# Side-chain recognition between a nanobody and a bacterial PH domain protein

The target is the bacterial Pleckstrin homology domain-containing protein from Buchananella hordeovulneris: MSWFAVNKLEMVDICDISAEFSPVLMENERVVLGFKGIRDAVVFTDRRVLFMNRQGLTGKKTAYTTIPYTRIQAFELETAGTLDIDSEVKMWVAGLGAARLCFTPGTFIYGIGELLNEKCLNY

The starting nanobody, numbered sequentially like the target, is: QVQLQESGGGLVQSGGSLRLSCAASRNKLIAFRYGWYRQAPGNQRELVASITLGFDTKYVDSVKGRFTISRDIAENTVYLQMNSLNPEDTAVYYCKGPFYVGETPYDYWGKGTQVTVSS

Here is the predicted structure of the unmutated complex.
């Protein structure tokens, strides 16, 4: 059961996607990985996982959702096994449930795993 | 196909400084970890410093306080600032980055750049 899901995420150039998050990025915050879906975007920074979703009454409102690495209780990597199967990352946040990220085939999921290992397991 | 291109080596006097750079190709593959390695004549190649996507750094004891590894994620480039160099630092320095193609990690090495420290 996930309270938040984004699908068809494809890795993109961090220079391009960083501008879309500029209203909410901290001055010294560094975007490390960036992904875009159909209506959504996700960046992994040195501080947090940061989501952007279009919503609102006019369809022009943007929601920015933050999951600090320190608040991720558990995470799961589900690899594709082949290049033509989607892969997933799930992150459980206490009180909210799971955030689910679904990636297009060939996505750099092990790099996401290494980043989550570093940020979530090293205090 | 990832290609690593090193630069910044050369001859320097003892006590001097050099800055090595390693640029990766501009494809969508990003190394989750970069390392600088060195090999002196007659020795095995040894890790000198490493840096992760999260900017966690590690150094071999002999270079701590003198060398600093850093990276620019947007430019897909890793650097090694080498200060207070001594003749023991003379070696060929190699950049290495494991990259994933799907689930399979591949190690990519640069061709090396010579660093020579004169006494």
């Amino acid at each position: 059961m996930s309270w938040f899901a984004v699908n068809k995420l494809e890795m993109v150039d961090i220079c391009d996607i960083s501008a879309e998050f500029s209203p909410v990025l901290m001055e010294n915050e560094r975007v490390v990985l960036g992904f875009k879906g159909i209506r959504d975007a996700v960046v992994f920074t040195d501080r947090r996982v940061l989501f952007m979703n279009r919503q609102g009454l006019t369809g022009k409102k943007t929601a920015y959702t933050t999951i600090p690495y320190t608040r991720i209780q558990a995470f799961e990597l589900e690899t594709a096994g082949t290049l033509d199967i989607d892969s997933e990352v799930k992150m459980w946040v206490a009180g909210l449930g799971a955030a689910r990220l679904c990636f297009t085939p060939g996505t750099f999921i092990y790099g996401i795993g290494e980043l989550l290992n570093e940020k979530c397991l090293n205090y | 196909q990832v290609q690593l291109q090193e630069s910044g080596g050369g001859l320097v006097q003892s006590g001097g400084s050099l800055r090595l750079s390693c640029a990766a190709s501009r494809n969508k593959l990003i190394a989750f970890r970069y390392g600088w390695y060195r090999q002196a004549p007659g020795n095995q190649r040894e890790l000198v410093a490493s840096i992760t996507l999260g900017f966690d750094t590690k150094y071999v004891d002999s270079v701590k306080g003198r060398f600093t590894i850093s990276r620019d994620i947007a430019e897909n480039t890793v650097y090694l600032q080498m200060n207070s160099l001594n003749p023991e630092d003379t070696a060929v320095y190699y950049c290495k980055g494991p990259f994933y193609v799907g689930e399979t990690p591949y190690d990519y090495w640069g061709k090396g750049t010579q660093v020579t420290v004169s006494s």

All structures and effects described here come from computer prediction, and none is confirmed by experiment.

## CDR3 and the other binding loops

The first design makes P98S/E103R/Y106G in the binder's CDR3. E103 lies against the target's G81 and Y110, while P98 and Y106 have no lasting contact. After these changes, the predicted affinity is higher, and this design becomes the current lead. R103 keeps the contact with Y110, and the binder's Y100 now touches and hydrogen-bonds to the target's E114. The loop may settle differently, but no single change can take the credit.

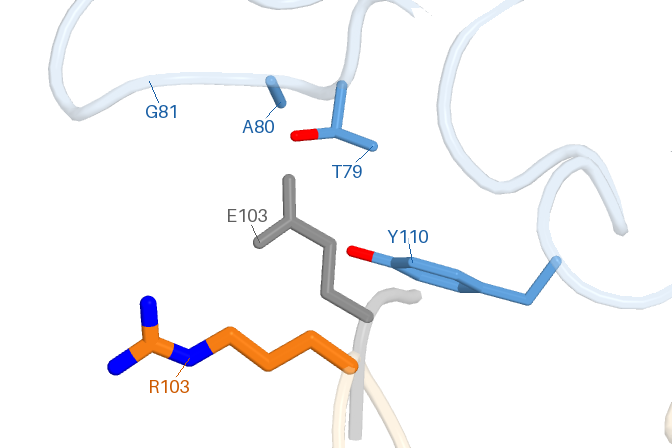
E103R near the target's G81 and Y110, with the old side chain gray, the new one orange and target residues blue. These views use one predicted model apiece and draw its polar contacts as dashes; some don't hold up in repeat predictions, and the text doesn't count them.

R33K/Y34W/T52S/F55G alters two CDR1 residues without steady target contacts and two in CDR2: T52 hydrogen-bonds to the target's E118, and F55 rests on its R30 and V32. The result is likely a poorer binder than the current lead. S52 keeps the hydrogen bond and G55 adds one to E118 through its backbone, but the ring's contacts vanish. The binder's I30 and L53 gain contacts while Y100 and R103 leave the target's Y110, suggesting a costly shift in position.

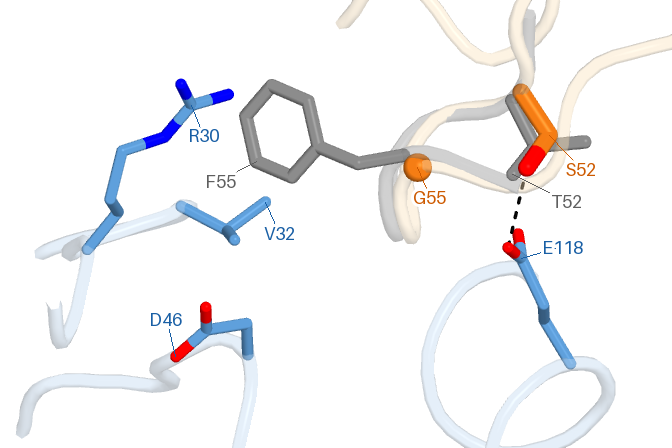
F55G and T52S with the target's R30, V32, D46 and E118.

Y100F removes the hydroxyl from a CDR3 tyrosine that lies against the target's Y110 and E114 and hydrogen-bonds to the latter. This small change is worth a look, because it is predicted to impair binding. Phenylalanine keeps both neighbors and also reaches the target's F108, so the missing hydrogen bond is the likely cost.

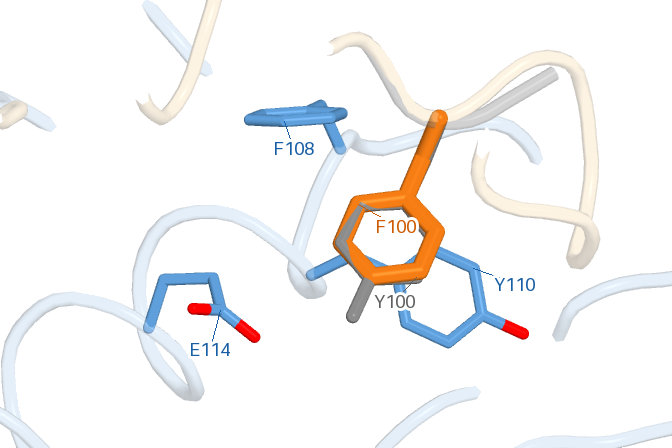
Y100F with the target's F108, Y110 and E114.

T52R/D56K/Y100F pairs the same hydroxyl removal with two positive charges in CDR2, where T52 hydrogen-bonds to the target's E118 and D56 only grazes it. After these changes, the predicted affinity is far lower, and no reliable complex emerges. Y100F probably contributes, but the effects of the two charges cannot be separated.

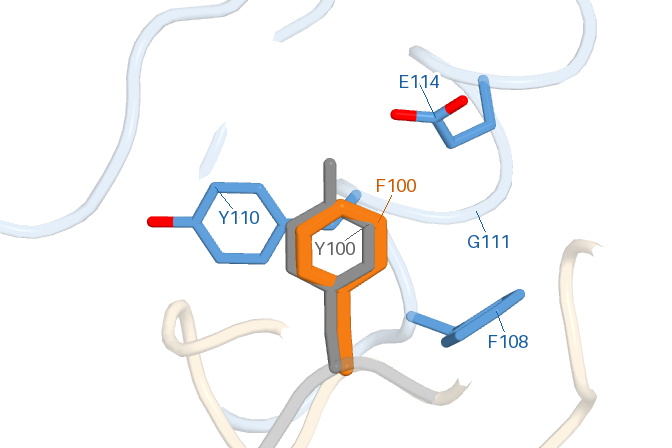
Y100F near the target's F108, Y110 and E114, with the variant laid onto the earlier design's pose.

K28G/D56I/G102S changes three binder residues that merely brush the target, at M11, E118 and Y110 respectively. This design is likely on par with the current lead, which stays. I56 leans on E118, while G28 and S102 make no lasting contact. These positions seem to contribute little at this stage, unless their effects cancel.

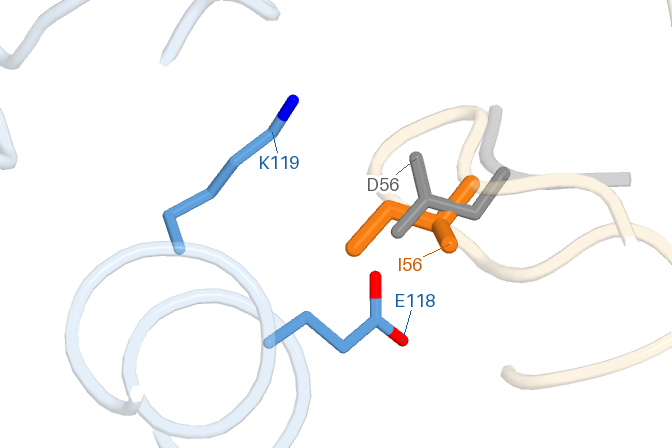
D56I beside the target's E118 and K119.

R103D shortens the CDR3 side chain resting on the target's Y110 and reverses its charge. It merits attention because it is predicted to improve binding, and it gives the new lead. D103 keeps the contact and adds a hydrogen bond to Y110. The starting glutamate is also acidic but lacks that bond, so aspartate's shorter reach probably matters beyond its charge.

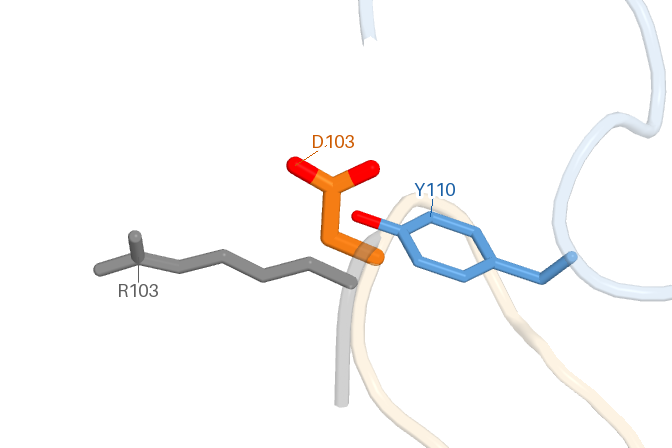
R103D beside the target's Y110.

## CDR2 and the target helix around E118

L53W puts tryptophan in place of a CDR2 leucine nestled against the target's V32 and G111. After this change, the predicted affinity is far lower, and the binder finds no dependable placement. The space between the target's strand and helix probably fits leucine but cannot take a large, rigid ring system.

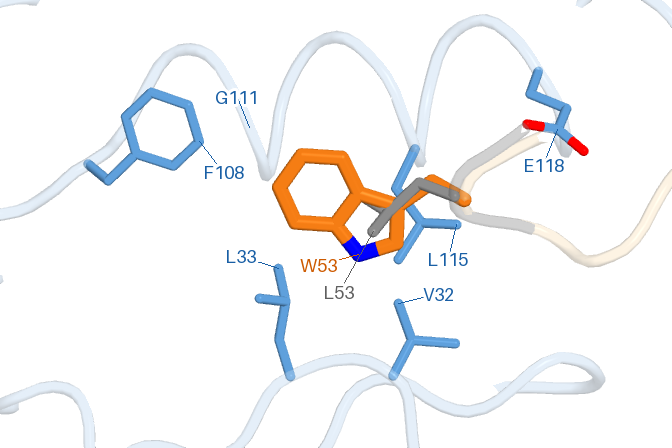
L53W among the target's V32, L33, G111 and L115.

T52R, now on its own, replaces the threonine that hydrogen-bonds to the target's E118. This is likely a better binder than the current lead, and takes its place. R52 lies along E118 without that bond, while the binder's F55 gains a backbone hydrogen bond to E118 and D56 moves against it, despite their like charges. A positive side chain plausibly suits this acidic surface, and arginine alone does not explain the earlier loss with T52R/D56K/Y100F.

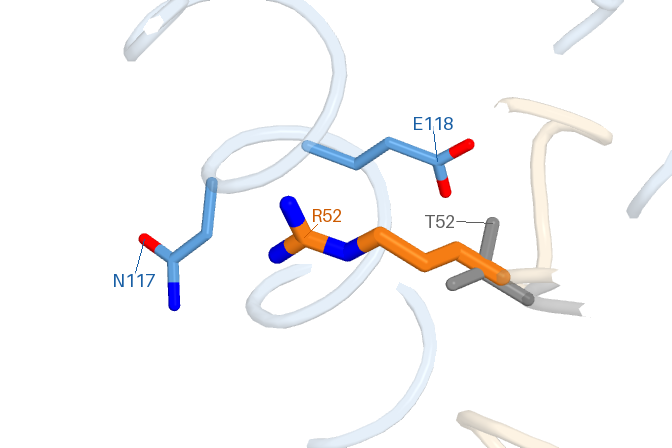
T52R with the target's N117 and E118.

I30R/F32I/L53F/D56E spans CDR1 and CDR2. I30 touches the target's M11 and F108, and F32 its E114. L53 sits against the target's V32 and G111, both L53 and D56 make backbone hydrogen bonds to its E118, and D56 forms a salt bridge with its K119. The set is of interest because it is predicted to impair binding severely, leaving no trustworthy complex. A ring at 53 may crowd the site, and arginine at 30 brings charge to nonpolar neighbors, but neither is isolated.

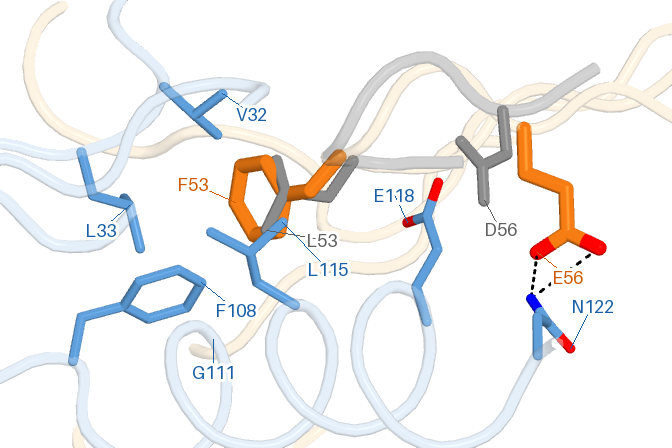
L53F and D56E with the target's V32, L33, L115 and E118.

F32M/R52Y/L53F/D56P revisits three of those positions and also replaces R52, which lies along the target's E118. After these changes, the predicted affinity is far lower, with no credible binding arrangement. Phenylalanine at 53 is again a suspect. Tyrosine also removes the helpful arginine, and proline lacks the backbone NH that could bond to E118.

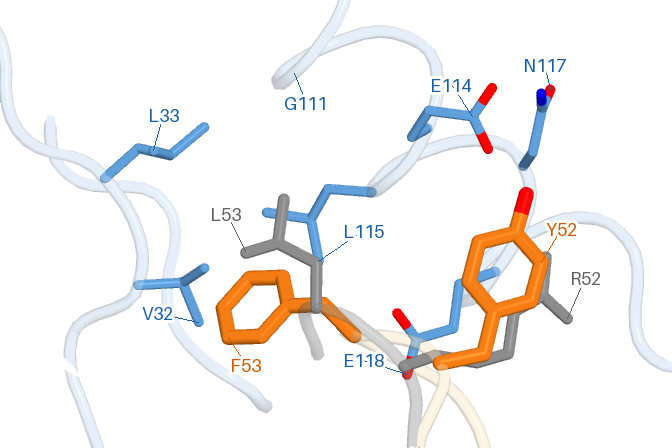
L53F and R52Y near the target's V32, L115 and E118, with the variant laid onto the earlier design's pose.

## The contacts around target E114

Y100S trades the tyrosine that touches the target's Y110 and bonds to its E114 for a much shorter hydroxyl side chain. The result is likely a far poorer binder than the current lead. Serine hardly reaches E114, and the binder's D103 loses its contact and hydrogen bond with Y110. Together with Y100F, this suggests that the ring both positions the hydroxyl and supports the surrounding loop.

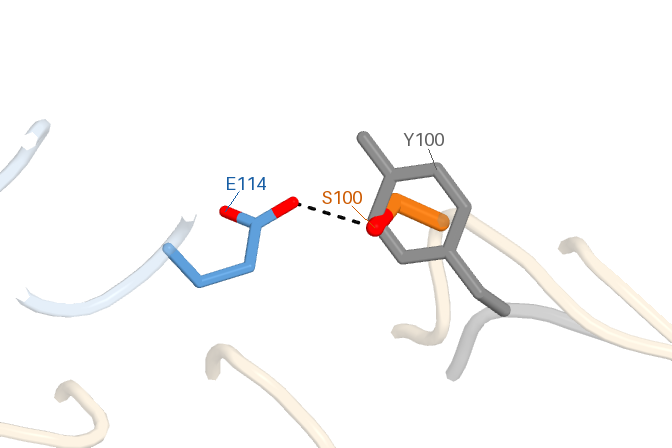
Y100S near the target's E114, with the old binder laid onto the new pose.

In F32W/R33K/Y34W/D56N, F32 starts against the target's E114, and R33 and Y34 have no steady contact. D56 bridges to the target's K119 but sits close to the like-charged E118. The combination is worth a look, because it is predicted to improve binding, and it becomes the lead. W32 stays against E114, to which the binder's R52 now forms a salt bridge, while K33 and W34 make no lasting contact. N56 keeps the backbone bond to E118 and hydrogen-bonds to K119. A neutral amide plausibly relieves repulsion while retaining polar contacts, though no design separates the four changes.

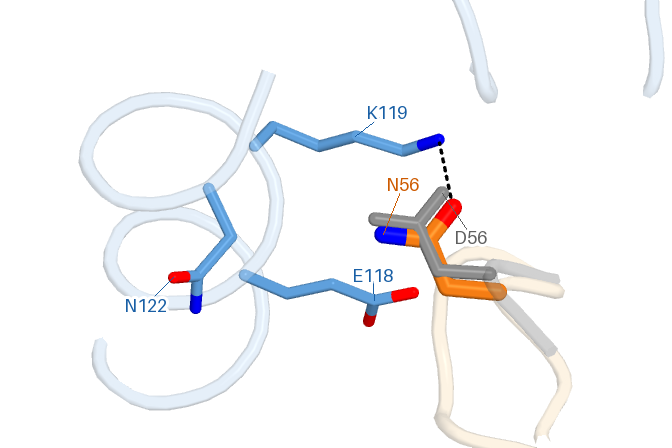
D56N with the target's E118, K119 and N122.

W32F/F55I/Y100Q replaces three aromatic binder residues: W32 against the target's E114, F55 against its R30 and V32, and Y100 against its Y110 and E114. After these changes, the predicted affinity is far lower, and the binder's position becomes uncertain. Earlier leads carry F32, so suspicion falls more on the rings lost at 55 and 100.

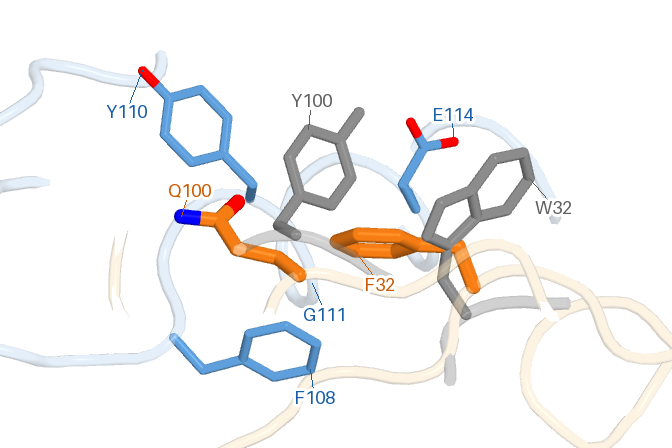
Y100Q and W32F near the target's Y110 and E114, with the variant laid onto the earlier design's pose.

I30S/R52I/L53I/Y100I alters all three loops. I30 meets the target's M11 and F108, L53 its V32 and G111, and R52 and Y100 both bond to its E114. This is likely a far poorer binder than the current lead, and no convincing complex is modelled. Isoleucine can supply neither side-chain bond to E114, a plausible cause, although the smaller residue at 30 and the altered branching at 53 may contribute.

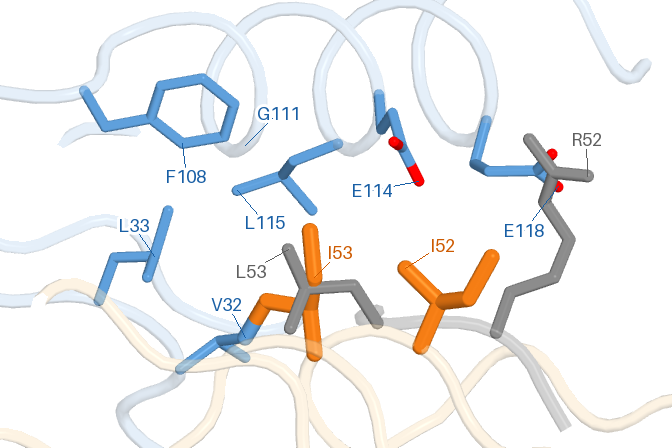
L53I and R52I with the target's V32, L115, E114 and E118.

## The CDR2 turn and its neighbors

L53F/Y100W/D103H changes the leucine beside the target's V32 and the CDR3 residues that hydrogen-bond to its E114 and Y110. These larger rings deserve a look because they are predicted to impair binding sharply, with no reliable placement. Crowding and disrupted hydrogen bonds are both plausible. Every design that replaces L53 fares badly, though only L53W tests that position alone.

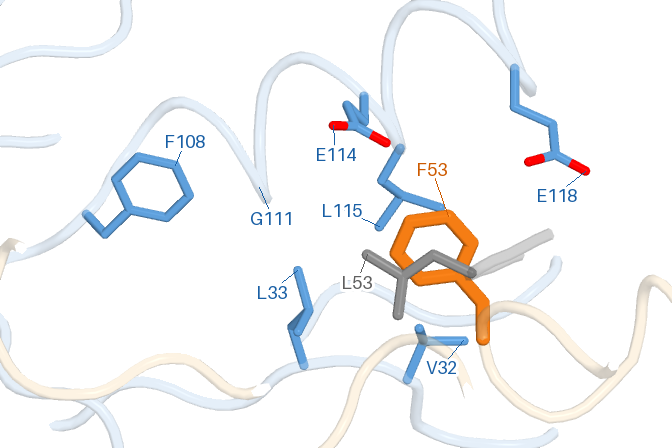
L53F among the target's V32, L33, G111 and L115.

G54K adds a long, charged side chain to a CDR2 glycine whose backbone hydrogen-bonds to the target's E118 and K119. After this change, the predicted affinity is far lower, and the complex cannot be modelled with confidence. Such a close backbone approach probably leaves little room for lysine, and the turn may also need glycine's flexibility.

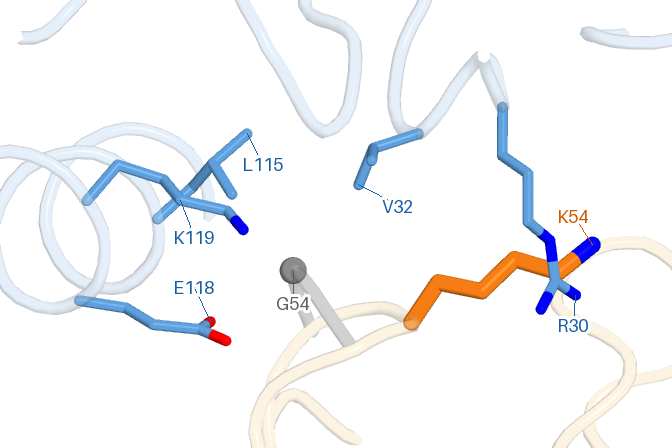
G54K near the target's R30, E118 and K119, with the variant laid onto the earlier design's pose.

## What the target asks of a binder

The best design overall carries F32W/R33K/Y34W/T52R/D56N/P98S/E103D/Y106G and is predicted to bind far better than the start, with a confidently modelled interface: QVQLQESGGGLVQSGGSLRLSCAASRNKLIAWKWGWYRQAPGNQRELVASIRLGFNTKYVDSVKGRFTISRDIAENTVYLQMNSLNPEDTAVYYCKGSFYVGDTPGDYWGKGTQVTVSS

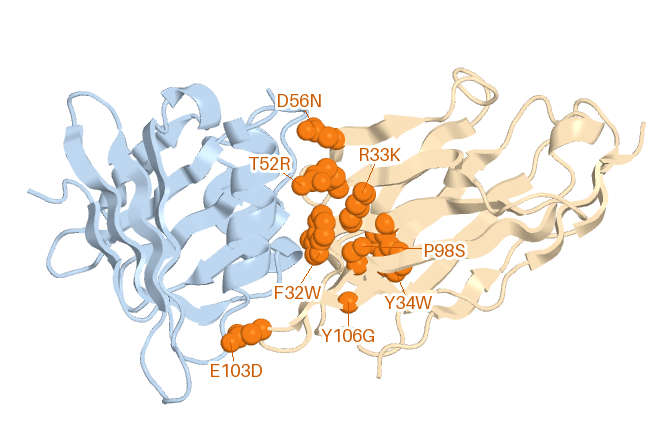
The final complex, with the target pale blue, the binder pale orange and side chains that differ from the start as orange spheres.

The predictions favor a CDR2 whose backbone, from 53 to 56, hydrogen-bonds to the target's E118 and K119. They prefer arginine at 52 for the acidic E114 and E118, leucine at 53 beside the target's V32, and glycine at 54. Phenylalanine at 55 and asparagine at 56 also appear suitable, though neither is tested alone.

In CDR3, they favor tyrosine at 100, with both ring and hydroxyl, and aspartate at 103 to bond to the target's Y110. Every lead also keeps I30 by the target's M11 and an aromatic residue at 32 against its E114. Framework residues R71, I73 and A74 contact the target's R30, V32 and I14 but remain untested.

The changes to avoid, by these predictions, are bulky rings at 53, a long side chain at 54, and the loss of either the ring or the hydroxyl at 100.